# Substitutions in a nanobody designed against an antibiotic biosynthesis monooxygenase

The starting design is a 113-residue nanobody (VHH) with no reliably predicted placement on its target, an antibiotic biosynthesis monooxygenase. All structures and binding outcomes described here come from computation, and none has been measured.

Target sequence, possibly one domain of the protein: MIKVLIERVIAEGLEVPYEAAARNILQRAIQSPGYLFGESFIDMQRPNYRFVIVTWQNYHSWERWEQSPERRECLDAFAPLLLEEEKITLLEPL

Starting nanobody: QVQLQESGGGLVQPGGSLRLSCAASGTDIALIGMGWYRQAPGKERELVASIDVSGDLLYAESVEGRFTISRDNVKNTLYLQMNSLKPEDTAMYYCRDLETFSWGQGTQVTVSS

Structure prediction before any mutation:
């Protein structure tokens, strides 16, 4: 089991289209083998800073999704909504 | 290395028009998404308009119907036609490569009442 922390910085005024795009990529990820769970978070002091923590069965399940044409298509829809490239941190349990 | 150079900003009266240009080098804008953003003093950068690889367009609600994004793939140049300018459009305007997230240096647009 691994957790993937995804950090995104949203351009001003694009929260609604971001949330729609975020739901779409989540719906596509749920159908991928090895997806377990996902939660979305917002920075309480900086509402344009968004966080997603997803849990995958193993690194290979995440890697297959991460490199998929489906994920790339979703990320192309995100690109204009973000001020910078999303940051991905891979985490494993202690 | 991607380089983006904006030009065409200036001072204009409300209701006026400007055309911004972004000359790109180190990338082929026909093969990537491109965008225009703006930043007013004391505010964060916001999306103005974008065009993706397939030519699909996205506009901020505040500029829709007034601004038009386009590109000339031969000149490797991105454009923003701005019509019916308002004082609220006053900002530094930035061109952006959506593949590498590279920014230009910006061009100032000032709409004075």
């Amino acid at each position: 089991m691994i957790k993937v922390l995804i950090e995104r910085v949203i351009a001003e005024g694009l929260e609604v289209p971001y949330e729609a795009a975020a739901r779409n990529i989540l719906q596509r990820a749920i159908q991928s083998p090895g997806y377990l769970f996902g939660e979305s978070f917002i920075d309480m002091q900086r509402p344009n800073y968004r966080f997603v923590i997803v849990t995958w069965q193993n690194y290979h399940s995440w890697e297959r999704w991460e490199q998929s044409p489906e994920r790339r298509e979703c990320l192309d829809a995100f690109a204009p909504l973000l001020l910078e490239e999303e940051k991905i941190t891979l985490l494993e349990p202690l | 290395q991607v380089q983006l150079q904006e030009s065409g900003g200036g001072l204009v009266q409300p209701g006026g028009s400007l055309r911004l240009s972004c000359a790109a080098s180190g990338t082929d804008i026909a093969l990537i998404g491109m965008g225009w953003y703006r930043q007013a003093p004391g505010k964060e950068r916001e999306l103005v308009a974008s065009i993706d690889v397939s030519g699909d367009l996205l506009y901020a609600e505040s500029v829709e119907g007034r601004f038009t994004i386009s590109r000339d793939n031969v000149k490797n140049t991105l454009y923003l036609q701005m019509n019916s300018l308002k004082p609220e459009d006053t900002a530094m305007y930035y061109c952006r490569d959506l593949e590498t997230f590279s920014w230009g240096q910006g061009t100032q647009v000032t709409v004075s009442s």

Residues are numbered sequentially along each chain, without an antibody numbering scheme. Every substitution is in the nanobody. Each design is made from and compared with the parent, the best design so far, and its substitutions are carried forward only if it becomes the new parent.

1. E99R, in CDR3, is predicted to bind more tightly than the starting design. The nanobody now has a defined position, with Arg99 lying against target Arg72. Two nearby positive charges would ordinarily repel, so this contact does not readily explain the gain. The design becomes the parent.

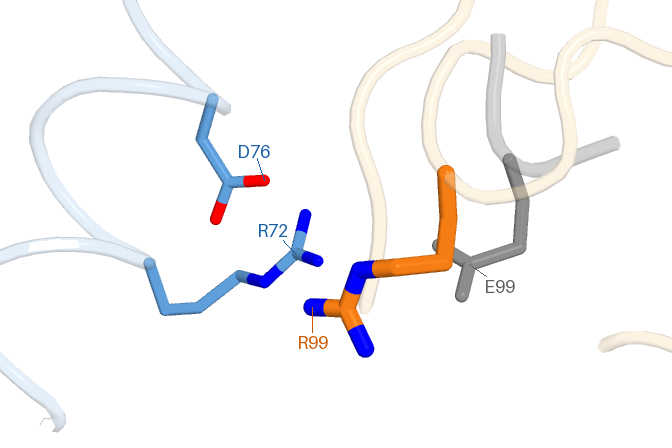
E99R is shown with target Arg72 and Asp76, with the old side chain gray, the new one orange and target residues blue, as in all the close-ups. Only one of the repeated predictions is pictured each time, with dashes for its possible hydrogen bonds; the discussion ignores those that don't recur across predictions.

2. S50F+F101L causes a large predicted loss. In the parent, Ser50 of CDR2 touches target Pro80, while Phe101 of CDR3 rests on target Ala79, Leu82, Glu84 and Glu85. The new design cannot be placed reliably. Crowding at position 50 or reduced coverage at 101 could be responsible.

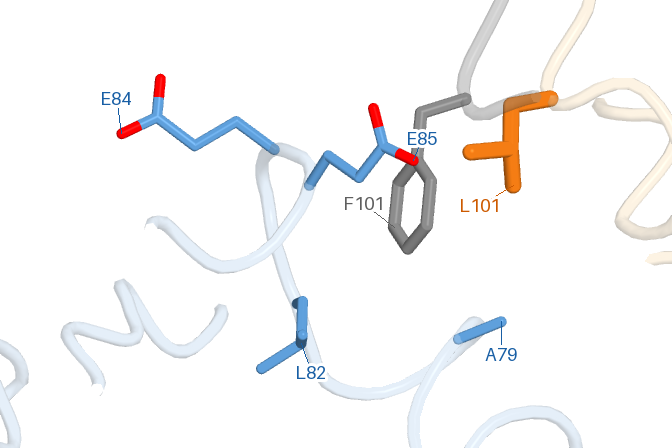
F101L is shown with target Ala79, Leu82, Glu84 and Glu85.

3. L58F+L98M is a far poorer predicted binder. The parent's Leu58, in CDR2, contacts target Pro80, and its Leu98, in CDR3, contacts Ala79 and Pro80. Both replacements are hydrophobic, yet the binding mode becomes uncertain, suggesting that shape matters at one or both positions.

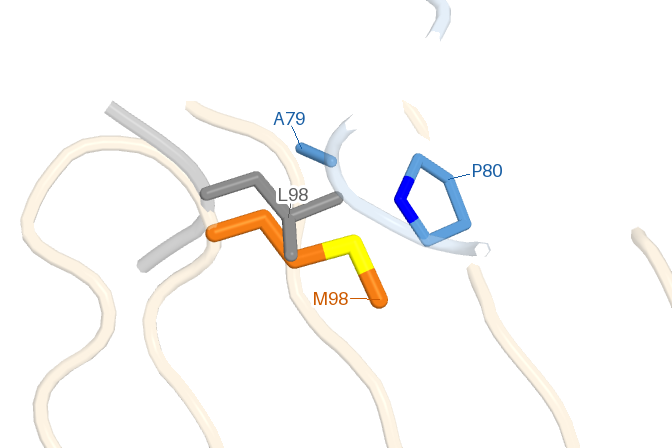
L98M is shown with target Ala79 and Pro80.

4. F101G lowers predicted affinity sharply. Glycine removes the ring that spans target Ala79, Leu82, Glu84 and Glu85, and no clear placement remains. This single substitution points to Phe101 as an anchor, although glycine may also loosen the loop.

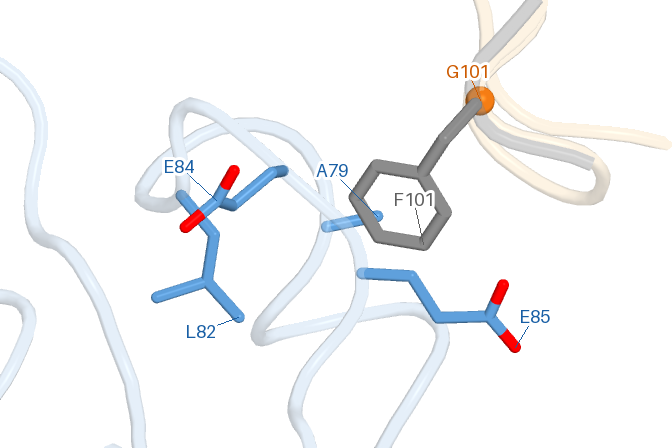
F101G is shown with target Ala79, Leu82, Glu84 and Glu85.

5. S54D is predicted to be neutral. Neither serine nor aspartate at this CDR2 position touches the target consistently, so the added charge apparently has little to act on. The parent is retained.

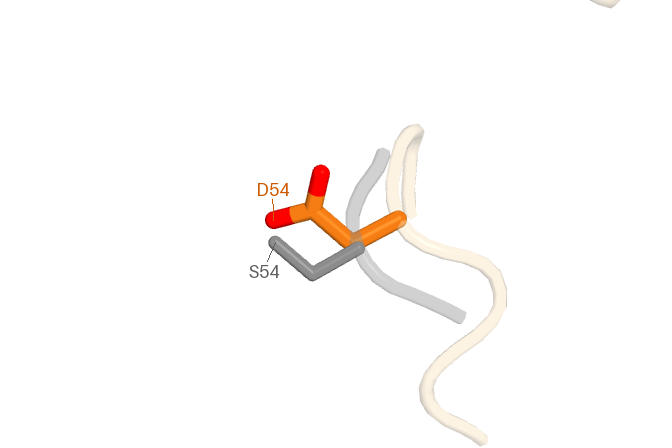
S54D is shown, with no target residue near enough to draw.

6. With I32V, predicted affinity is essentially unchanged. This CDR1 side chain becomes one carbon smaller and makes no persistent target contact before or after. The parent keeps Ile32.

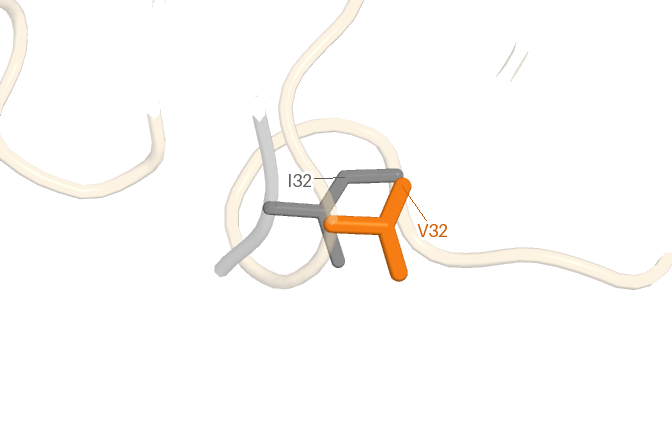
I32V is shown, with the target too distant to appear.

7. L58F+L98Y is predicted to be strongly deleterious. Aromatic rings replace the two leucines that meet target Ala79 and Pro80, and the nanobody loses its defined position. The rings may be too bulky. Phe58 also occurs in design 3 and could account for both losses, but it is never tested alone.

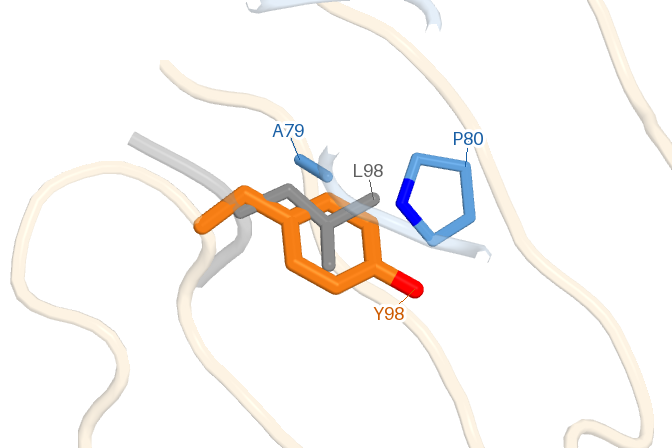
L98Y is shown with target Ala79 and Pro80.

8. L58M+L98N is predicted to bind much more tightly. Met58 contacts target Leu81, whereas Leu58 contacted Pro80. Asn98 only grazes Ala79 and Pro80, against which Leu98 was packed. Elsewhere in CDR3, Arg96 gives up packing against target Leu83 and gains a hydrogen bond to the backbone of Ala79. Flexible methionine and a less hydrophobic residue at 98 may allow a better seating, but their contributions cannot be separated. This design becomes the parent, carrying E99R with it.

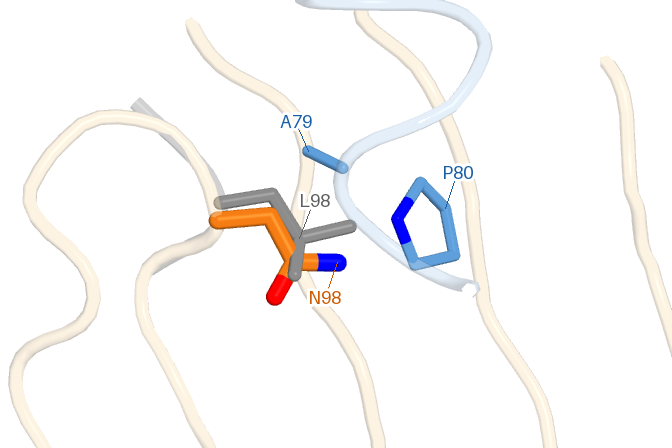
L98N is shown with target Ala79 and Pro80.

9. R96F+T100R, both in CDR3, gives a large predicted loss. The parent's Arg96 hydrogen-bonds to the backbone of target Ala79, Leu82 and Leu83, which a phenylalanine side chain cannot do. Thr100 only brushes target Glu85. Arginine there might in principle pair with the glutamate, but no reliable complex emerges.

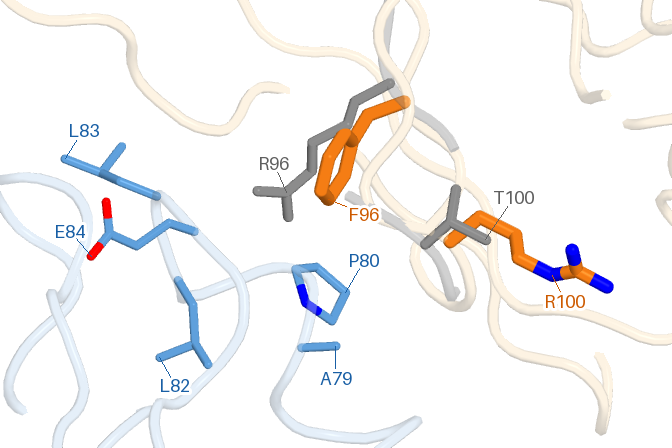
R96F+T100R is shown with target Ala79, Pro80, Leu82, Leu83 and Glu84.

10. R96Y+F101N is predicted to bind more weakly. The nanobody adopts a different orientation, with Tyr96 against target Leu36 and Asn101 against target Met1. The hydrogen bonds of Arg96 and the packing of Phe101 are both gone, and the new contacts apparently fail to compensate.

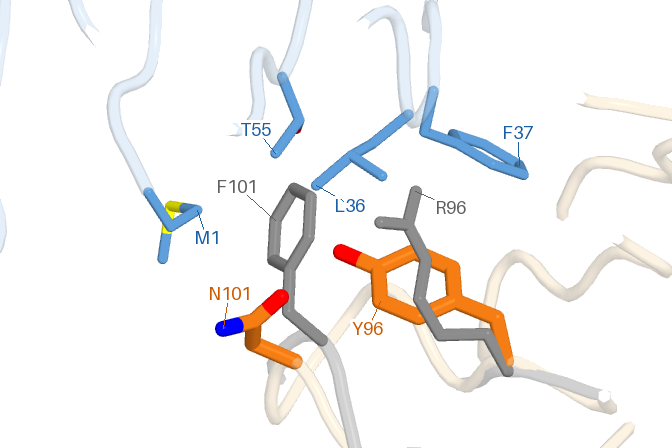
R96Y+F101N is shown with the old binder superimposed on the new pose, beside target Met1, Leu36, Phe37 and Thr55.

11. For R96P+F101Y, predicted affinity is far lower. Proline cannot donate the hydrogen bonds that Arg96 makes to the target backbone, and it constrains the loop. Tyrosine keeps the ring of Phe101 and adds a hydroxyl. The placement is uncertain, and the tyrosine cannot be judged apart from the proline.

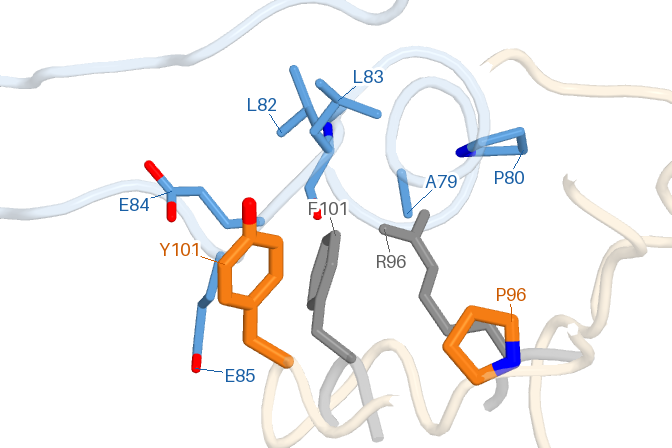
R96P+F101Y is superimposed on the parent's pose, with target Ala79, Pro80, Leu82, Leu83, Glu84 and Glu85.

12. S50L+N98F is a much poorer predicted binder. Ser50 touches target Pro80, and Asn98 lies at the edge of Ala79 and Pro80. With larger hydrophobic groups at both positions, no dependable binding mode is found, perhaps because space around the proline is limited.

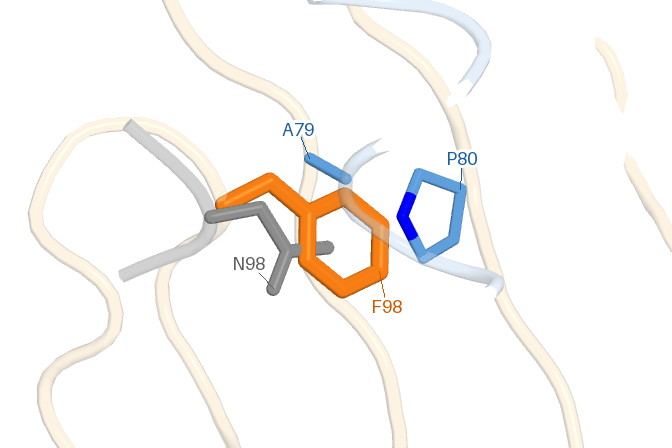
N98F is shown with target Ala79 and Pro80.

13. V53I+N98D is predicted to be deleterious. Position 53, in CDR2, makes no lasting target contact with either side chain, while Asp98 packs against target Ala79, which Asn98 only grazed. In the nanobody framework, Arg45 gains a backbone-to-backbone hydrogen bond with target Glu12, and both Arg45 and Trp103 pack against target Leu83. These added contacts do not explain the loss. A negative charge near an acidic stretch of the target is a possible cause, though it is not isolated.

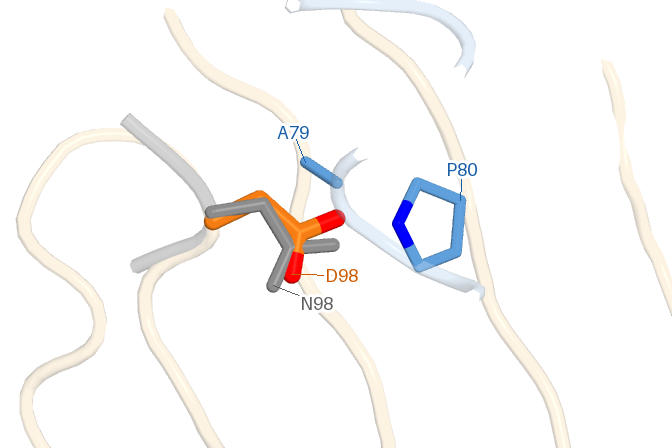
N98D is shown with target Ala79 and Pro80.

14. R96Y is predicted to bind far more weakly. The nanobody no longer settles into a clear position, and this time the loss belongs to one substitution. Arginine's guanidinium group can donate hydrogen bonds to several backbone carbonyls at once, and tyrosine's single hydroxyl probably cannot replace its links to target Ala79, Leu82 and Leu83. The smaller loss in design 10 involved another orientation.

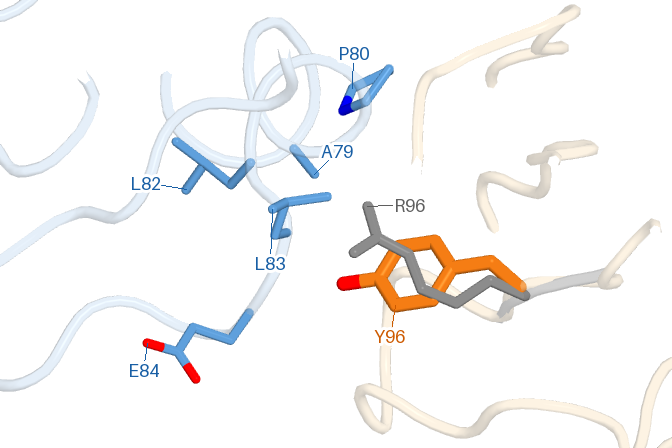
R96Y is superimposed on the parent's pose, with target Ala79, Pro80, Leu82, Leu83 and Glu84.

15. R96L+F101R brings a steep fall in predicted affinity. Leucine has no side-chain donor for the target backbone, and arginine replaces the ring at 101 with a flexible, charged chain. Although target Glu84 and Glu85 adjoin Phe101 in the parent, moving the positive charge there yields no reliable placement.

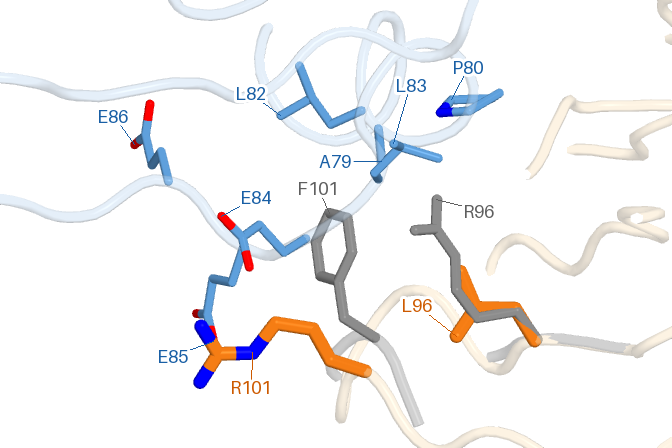
R96L+F101R is superimposed on the parent's pose, with target Ala79, Pro80, Leu82, Leu83, Glu84, Glu85 and Glu86.

16. S50D+T100V is a poorer predicted binder. Asp50 still meets target Pro80, and Val100, like threonine, only brushes target Glu85. Asn98 now packs against target Ala79, but Arg96 loses its hydrogen bond to the backbone of target Leu83. A carboxylate beside the nonpolar proline may disturb the fit, although the valine could also contribute.

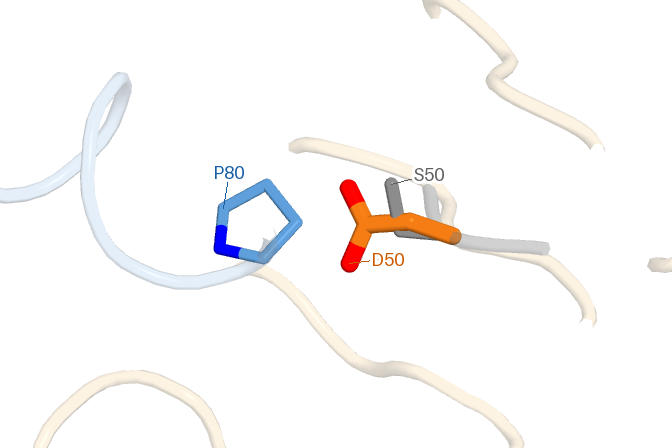
S50D is shown with target Pro80.

17. S50G results in a predicted loss. Without a side chain, position 50 no longer keeps contact with target Pro80. Even the small serine thus seems to contribute, by filling space or by steadying the local backbone.

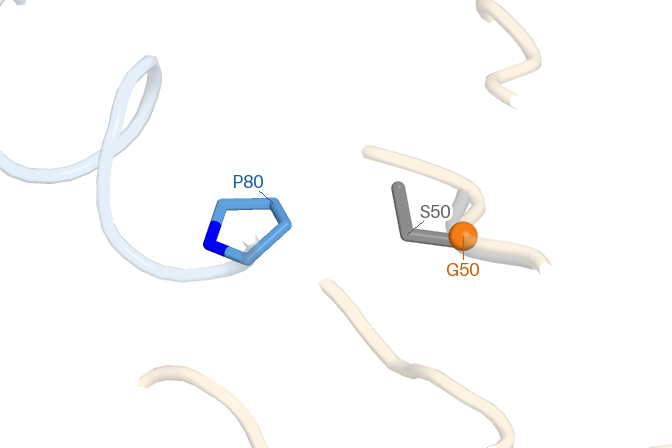
S50G is shown with target Pro80.

18. S50N+F101L is predicted to be strongly deleterious. Asn50 retains the contact with target Pro80. Leu101 reaches target Glu84 and Glu85 but misses Ala79 and Leu82, which the phenylalanine also covered, and Met58 loses its contact with target Leu81. Reduced hydrophobic packing is a plausible cause, though the loss cannot be assigned to either substitution alone.

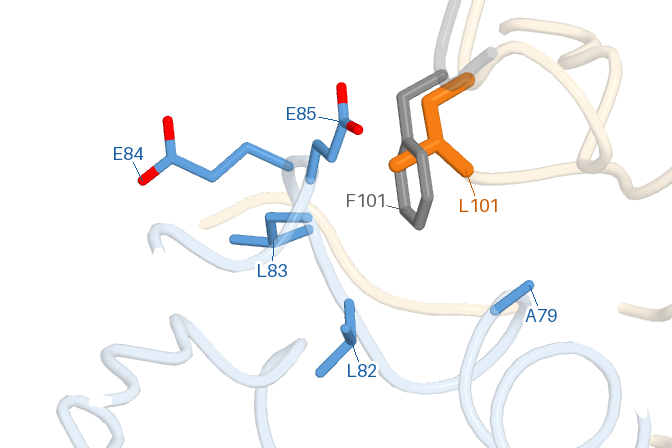
F101L is shown with target Ala79, Leu82, Leu83, Glu84 and Glu85.

19. With R96N+T100F, predicted affinity is much lower. Asparagine can donate hydrogen bonds, but is probably too short to bridge target Ala79, Leu82 and Leu83 as arginine does. Phenylalanine adds bulk where Thr100 scarcely reached target Glu85. The resulting complex is poorly defined.

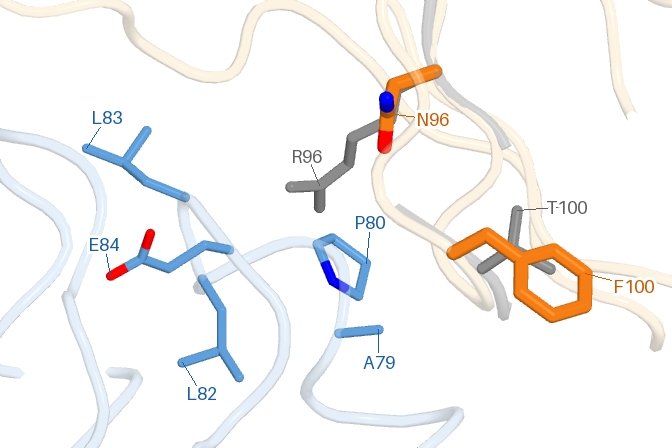
R96N+T100F is superimposed on the parent's pose, with target Ala79, Pro80, Leu82, Leu83 and Glu84.

The best design overall is design 8, which carries L58M+L98N+E99R. It is predicted to bind much more tightly than the starting nanobody, and its interface is modelled with moderate confidence.

Final nanobody: QVQLQESGGGLVQPGGSLRLSCAASGTDIALIGMGWYRQAPGKERELVASIDVSGDLMYAESVEGRFTISRDNVKNTLYLQMNSLKPEDTAMYYCRDNRTFSWGQGTQVTVSS

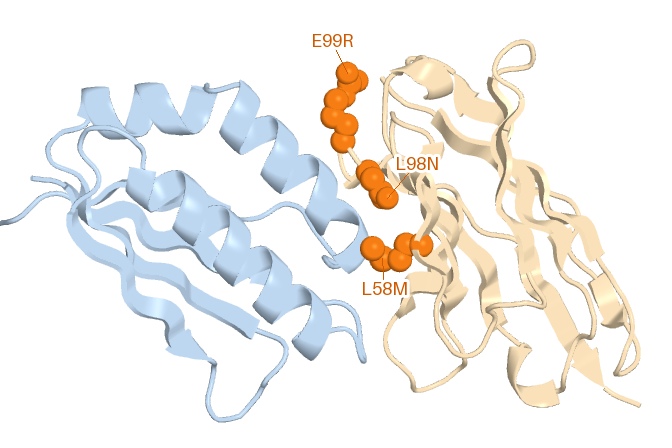
The final complex is shown with the target pale blue, the nanobody pale orange and the side chains that differ from the start as orange spheres.

The predictions favor a binder that grips the target's helical Ala79, Pro80 and Leu81 and the following loop, Leu82 to Glu85. The clearest preferences are for arginine at nanobody position 96, hydrogen-bonding to the target backbone, and phenylalanine at 101, spanning the helix and loop. Every design that replaces either is a poorer predicted binder.

Around target Pro80 and Leu81, the predictions favor a small serine at 50, with flexible methionine at 58 and neutral, polar asparagine at 98 as a pair. Arg99 is also favored, for reasons the contacts leave unclear. Three framework residues, never varied here, complete the modelled interface: Tyr37 hydrogen-bonds to the backbone of target Pro80, Glu44 hydrogen-bonds to target Asn48, and Leu47 packs against target Leu14 and Pro80.

The predictions argue against removing the side chain at 50. They also disfavor aromatic bulk at 50, 58 or 98 and negative charge at 50 or 98, although that evidence comes only from paired substitutions. The changes tried at 32 and 54, which make no consistent target contact, offer no predicted benefit.